# Side-chain recognition at the surface of a BrnT toxin

This site on a bacterial BrnT family toxin posed a problem of mixed chemistry. A binder had to satisfy the backbone hydrogen bonds of an exposed strand at T37 and G39, cover the nonpolar side chains of I38, V51 and I53, and accommodate the acidic residues E88 and E91 on a nearby helix.

Target sequence: METVFRWDQAKARSNLRRHGVTFEEAASVFRDTLSVTIGDPLHSAEEDRFVTIGRSSRNRTLVVVHLDIRDAIRIISARLAARRERREYEEGTP

Starting binder sequence: EIYYIMFNRSPEGRRLLERLVEFFRRNGIADVELRLEEGRYVIEFPAADLESLIRYAREAYEKGEDSPAFRRLARRVLIGLLLLASQ

In silico complex, binder last:
Amino acid sequence: METVFRWDQAKARSNLRRHGVTFEEAASVFRDTLSVTIGDPLHSAEEDRFVTIGRSSRNRTLVVVHLDIRDAIRIISARLAARRERREYEEGTP
Amino acid sequence: EIYYIMFNRSPEGRRLLERLVEFFRRNGIADVELRLEEGRYVIEFPAADLESLIRYAREAYEKGEDSPAFRRLARRVLIGLLLLASQ
Repeated sequence: METVFRWDQAKARSNLRRHGVTFEEAASVFRDTLSVTIGDPLHSAEEDRFVTIGRSSRNRTLVVVHLDIRDAIRIISARLAARRERREYEEGTP
Repeated sequence: EIYYIMFNRSPEGRRLLERLVEFFRRNGIADVELRLEEGRYVIEFPAADLESLIRYAREAYEKGEDSPAFRRLARRVLIGLLLLASQ
């Protein structure tokens, strides 16, 4: 079953302007089988917020904030991983 | 409160994740749990244990077992922990 991605177009445009990352590229992170997702579902009263770090289709390490709703992923924001985060993810020396 | 780190499931990873969780427990982090959920492995733990988990995950990565697979797994857990700490 294919994962469905959704997002607000205004947020996608703002994210591209601010961070240089399209939400289409952010969605590609979820094809990285080595990606790592964090979340705290017990803190969210209505929606669980998650953060995923992984490699995009453009071979960049991204940090993506998203909501998981049924069988869809709603992308909220995406940015390039900071240098320390990238180094840690890519098995470089700390 | 409870934090979560999730990974895609693989047969090789289950045994290694169990070893890593056991290592955490032996070092006093008794409430760390490993679950299988919808094709993903989930490590869940109290937020209060975050700093200790970072320390032991780093130890496992840097000084731990001789298996490259185990060290890569410890690093993935460490990445998740550091990401949580940065929130």

The starting design, an 87-residue minibinder, paired its first strand with the target's strand and laid its third helix across the nonpolar and acidic residues. All structures and effects on binding described here were computed predictions, not measurements. Each design was made from, and compared with, the best one so far, called the reference.

(1) E1->S ranked better than the starting design. The glutamate at the binder's N-terminus had rested against target H43, whereas serine found no lasting partner, and binder I2 also lost touch with target L42. These losses did not explain the gain. The mutation was carried forward.

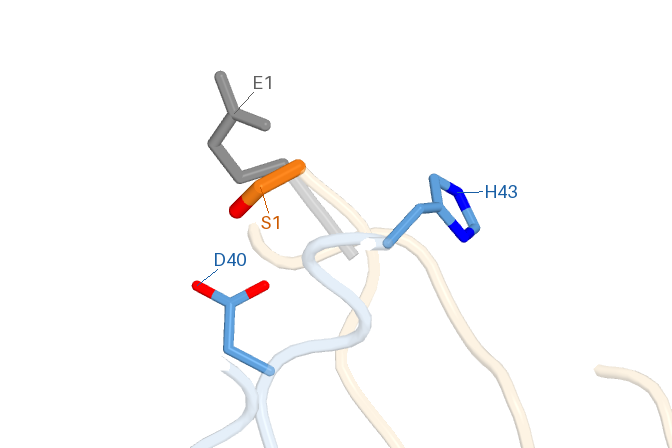
E1->S near target D40 and H43, with the old side chain in gray, the new one in orange and target residues in blue. Throughout, dashed lines are the polar contacts of just the one model drawn; the text goes by what most predictions agree on, which may be fewer bonds.

(2) With Y3->L, the modelled interface deteriorated. The tyrosine, on the binder's first strand, had only grazed target P41, and the leucine variant could not be placed reliably on the target. So marginal a contact offered little explanation, although a flat ring may have supported the strand better than a branched aliphatic group. Y3 stayed.

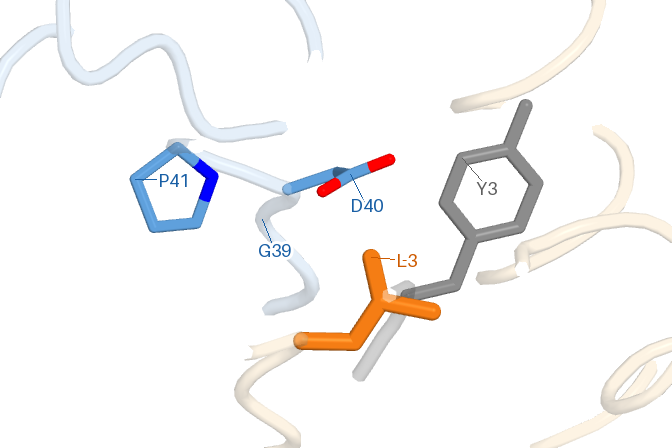
Y3->L beside target G39, D40 and P41.

(3) L83->I ranked far worse and was dropped. From the binder's third helix, leucine had reached target I38, V51 and I53; with isoleucine, the prediction gave no dependable binding arrangement. The two residues are isomers, but isoleucine branches next to the backbone, which suggested that this patch demanded a particular shape as well as hydrophobicity.

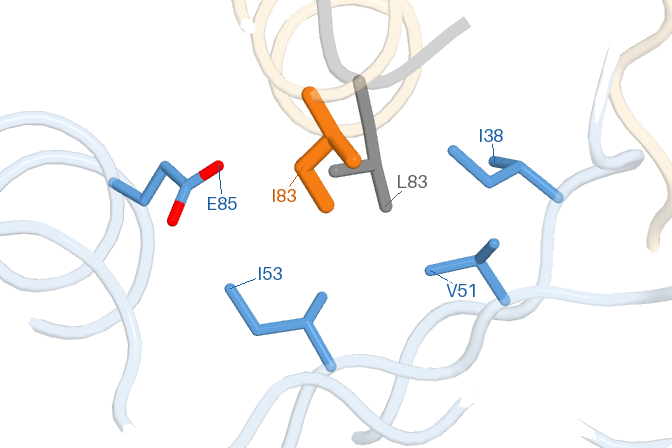
L83->I with target I38, V51, I53 and E85.

(4) R75->K was expected to hurt binding severely. The arginine, also on the third helix, had formed salt bridges with target E88 and E91 and lain against G92. The lysine variant's position on the target was uncertain. Charge alone was apparently insufficient, perhaps because lysine lacks the broad guanidinium group that can share hydrogen bonds between carboxylates. The reference kept R75.

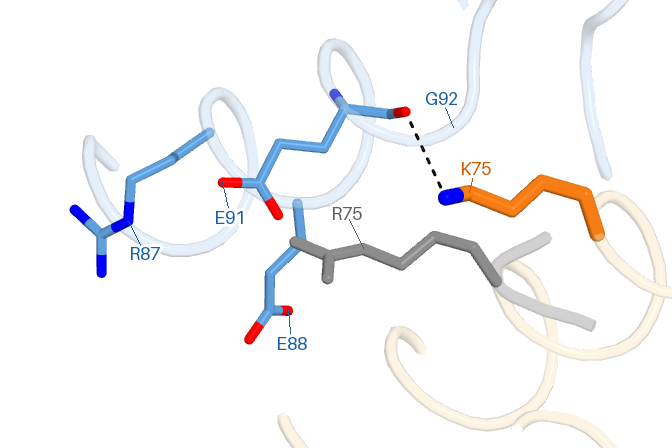
R75->K with target R87, E88, E91 and G92.

(5) Y4->Q improved the modelled interface greatly. On the binder's first strand, glutamine preserved the backbone hydrogen bond to target G39 but gave up the tyrosine's packing against G39 and F50. Meanwhile, binder M6 gained contact with target I38. Removing the bulky ring may have let the paired strands settle together more favorably. This design became the reference.

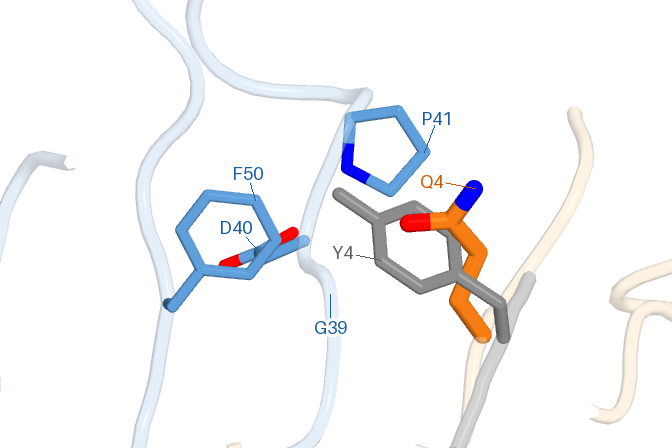
Y4->Q with target G39, D40, P41 and F50.

(6) N8->H left the ranking essentially unchanged. The asparagine, further along the same binder strand, had touched target T33 and hydrogen-bonded to its backbone. Histidine kept the contact without the bond, suggesting that this bond contributed little. N8 was retained.

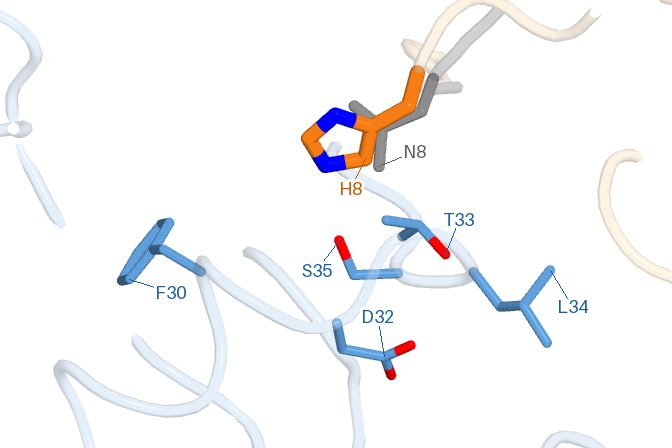
N8->H near target F30, D32, T33, L34 and S35.

(7) I79->W caused a steep fall in rank and was set aside. The isoleucine on the binder's third helix had sat against target E88 and Y89, while the tryptophan variant had no well-defined placement. The rigid indole was probably too large for the space between the two proteins' helices.

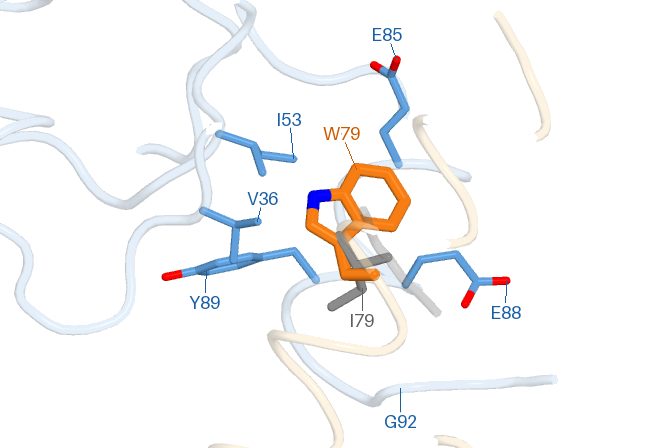
I79->W with target V36, I53, E85, E88, Y89 and G92.

(8) Under L83->M, the modelled interface deteriorated sharply. Methionine still touched target I38 and I53 but missed V51. Elsewhere on the binder helix, R75 lost its salt bridge to target E88, and L82 lost contact with the same residue. A flexible, unbranched chain seemed to seat the helix less well than leucine, which was kept.

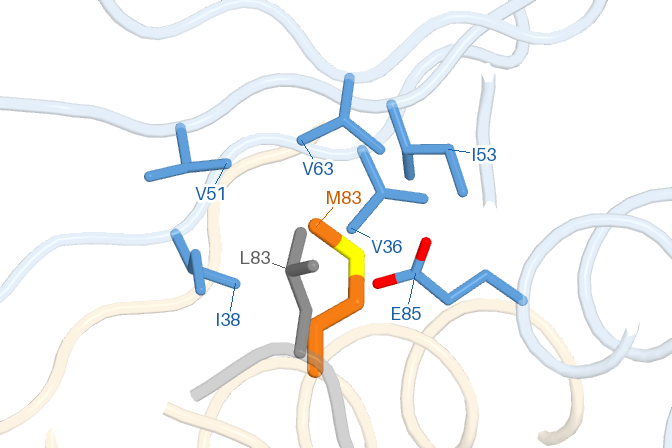
L83->M with target V36, I38, V51, I53, V63 and E85.

(9) L83->R also ranked far below the reference and was discarded. Leucine's contacts with target I38, V51 and I53 gave way to a complex that could not be modelled with confidence. Besides differing in shape, arginine would have brought a charge into nonpolar surroundings, a likely further cost.

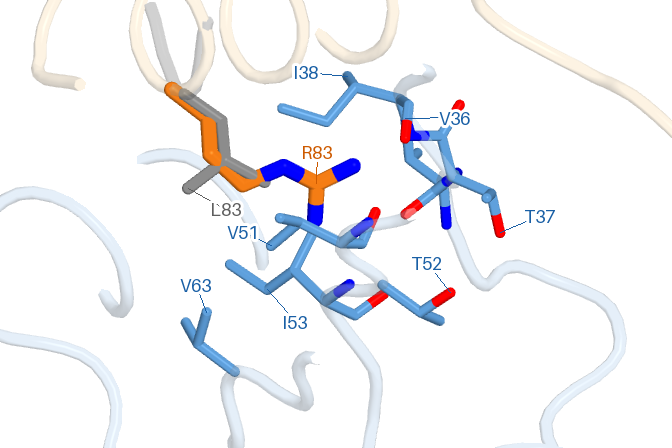
L83->R, overlaid on the reference pose, with target V36, T37, I38, V51, T52, I53 and V63.

(10) I5->H was predicted to hurt binding badly. This isoleucine on the binder's first strand had only brushed target V36, T37 and I38, yet the histidine variant could not be positioned reliably. The contacts did not account for so large an effect; isoleucine may instead have stabilized the binder's own strand or core. It stayed in place.

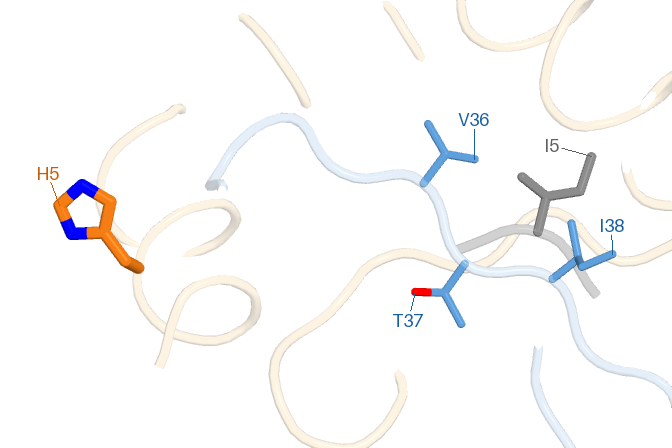
I5->H, overlaid on the reference pose, with target V36, T37 and I38.

(11) Y3->W ranked worse. In this reference the tyrosine only skimmed target G39, whereas tryptophan lay against D40. A larger ring and a fuller contact thus brought no benefit, and aromatic character alone seemed insufficient at this binder position. The mutation was not adopted.

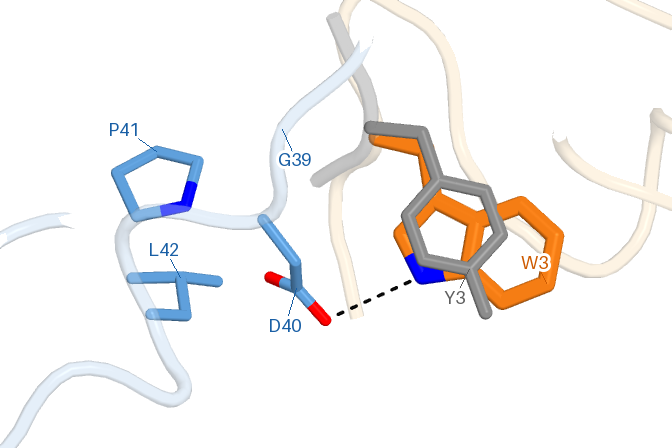
Y3->W beside target G39, D40, P41 and L42.

(12) I79->L was expected to help binding. Leucine kept isoleucine's contact with target Y89 and exchanged E88 for the nonpolar I53. In addition, binder R72 met target G92 and T93, and binder N8 gained a hydrogen bond to the backbone of target D32. Moving the branch outward plausibly improved the hydrophobic fit without the bulk of tryptophan. The mutation entered the reference.

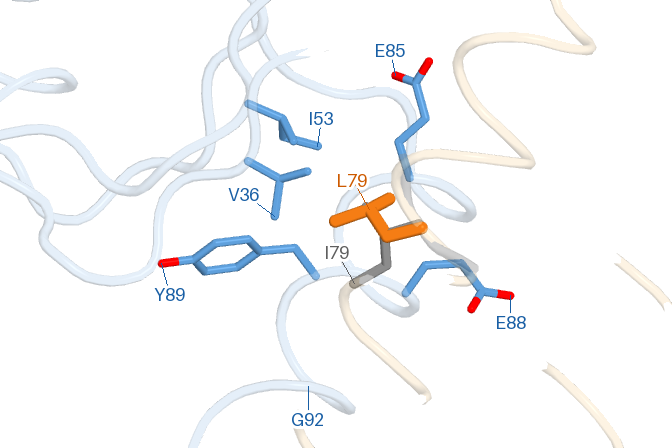
I79->L with target V36, I53, E85, E88, Y89 and G92.

(13) N8->H, made on the updated reference, again ranked about level. Asparagine had hydrogen-bonded to the backbone of target D32 and T33. Histidine kept the D32 bond and still touched T33, but traded the T33 bond for one to S35. Either polar side chain appeared acceptable beside this target loop, and the reference was unchanged.

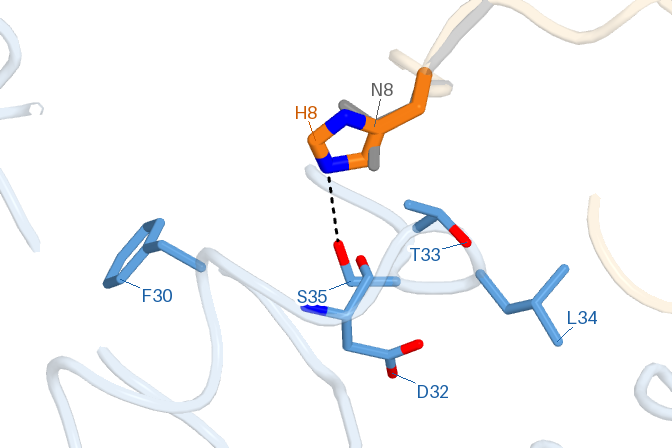
N8->H on the updated reference, near target F30, D32, T33, L34 and S35.

(14) M6->N made the modelled interface much poorer. Asparagine maintained the binder strand's backbone hydrogen bond and contact with target T37, but lost methionine's reach to I38 and F50. Binder Y3 and F7 also parted from target D40 and V36, respectively, and binder R40 lost a salt bridge to target D68. Backbone pairing seemed to need the support of a long nonpolar side chain, so M6 remained.

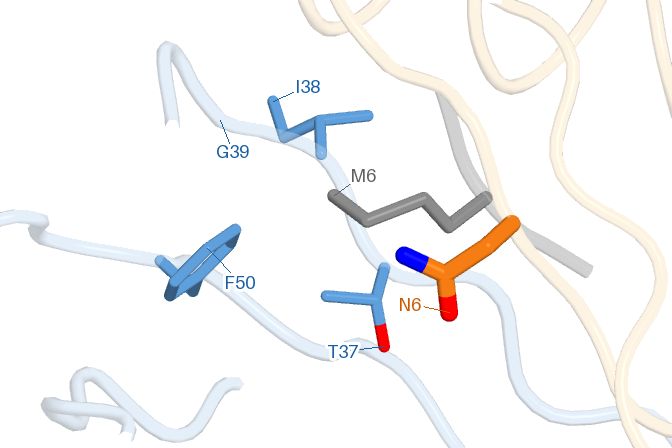
M6->N with target T37, I38, G39 and F50.

(15) Y3->S ranked below the reference and was not kept. The binder's tyrosine now rested on target D40, whereas serine made only glancing contact with G39. A hydroxyl without the ring was apparently a poor substitute.

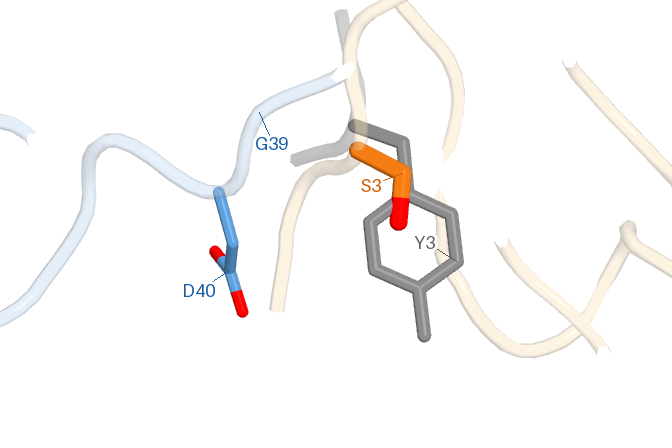
Y3->S beside target G39 and D40.

(16) Y3->F made no appreciable difference to the ranking. Phenylalanine lay against target D40 as tyrosine had, so the hydroxyl appeared dispensable. Together with the leucine, tryptophan and serine results, this pointed to a preference for a single six-membered aromatic ring. The reference kept Y3.

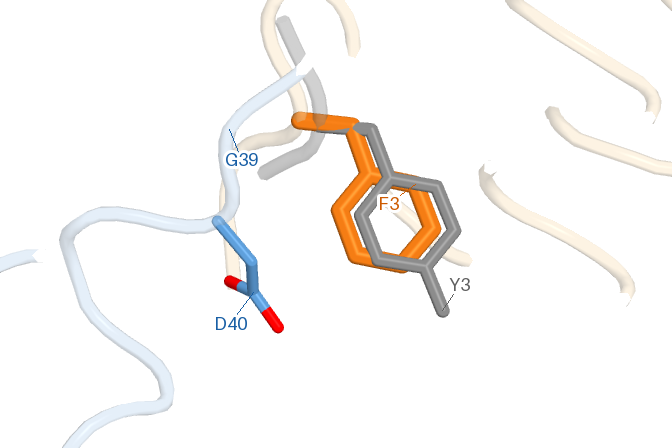
Y3->F beside target G39 and D40.

The best design overall was design 12, which carried E1->S + Y4->Q + I79->L. It ranked far better than the start, and its interface was predicted with confidence.

Final binder sequence: SIYQIMFNRSPEGRRLLERLVEFFRRNGIADVELRLEEGRYVIEFPAADLESLIRYAREAYEKGEDSPAFRRLARRVLLGLLLLASQ

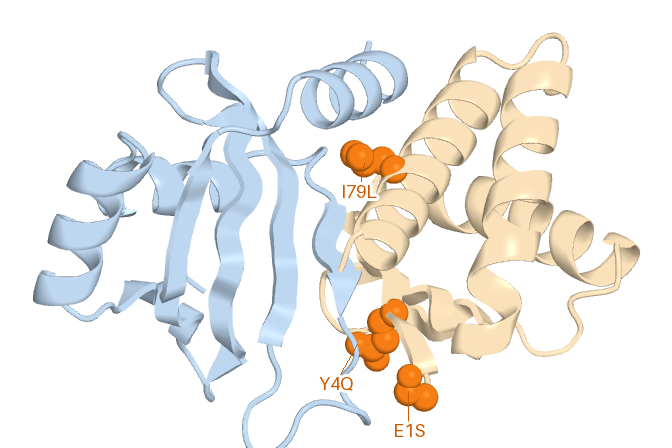
The final complex, with the target in pale blue, the binder in pale orange and the side chains that differ from the start as orange spheres.

For this target, the predictions favored a binder strand paired through the backbone of positions 4 and 6 with target G39 and T37. That strand did best with glutamine rather than tyrosine at 4, methionine at 6 to cover target I38 and F50, isoleucine at 5, and tyrosine or phenylalanine at 3. Serine was preferred to glutamate at position 1, while position 8 accepted asparagine or histidine.

On the binder's helix, the predictions favored leucine at both 79 and 83, set against the target's nonpolar surface around I38, I53 and Y89, and arginine at 75 to engage target E88 and E91. They argued against great bulk at 79, polar replacements at 5 and 6, and even seemingly conservative exchanges such as lysine at 75 or isoleucine and methionine at 83.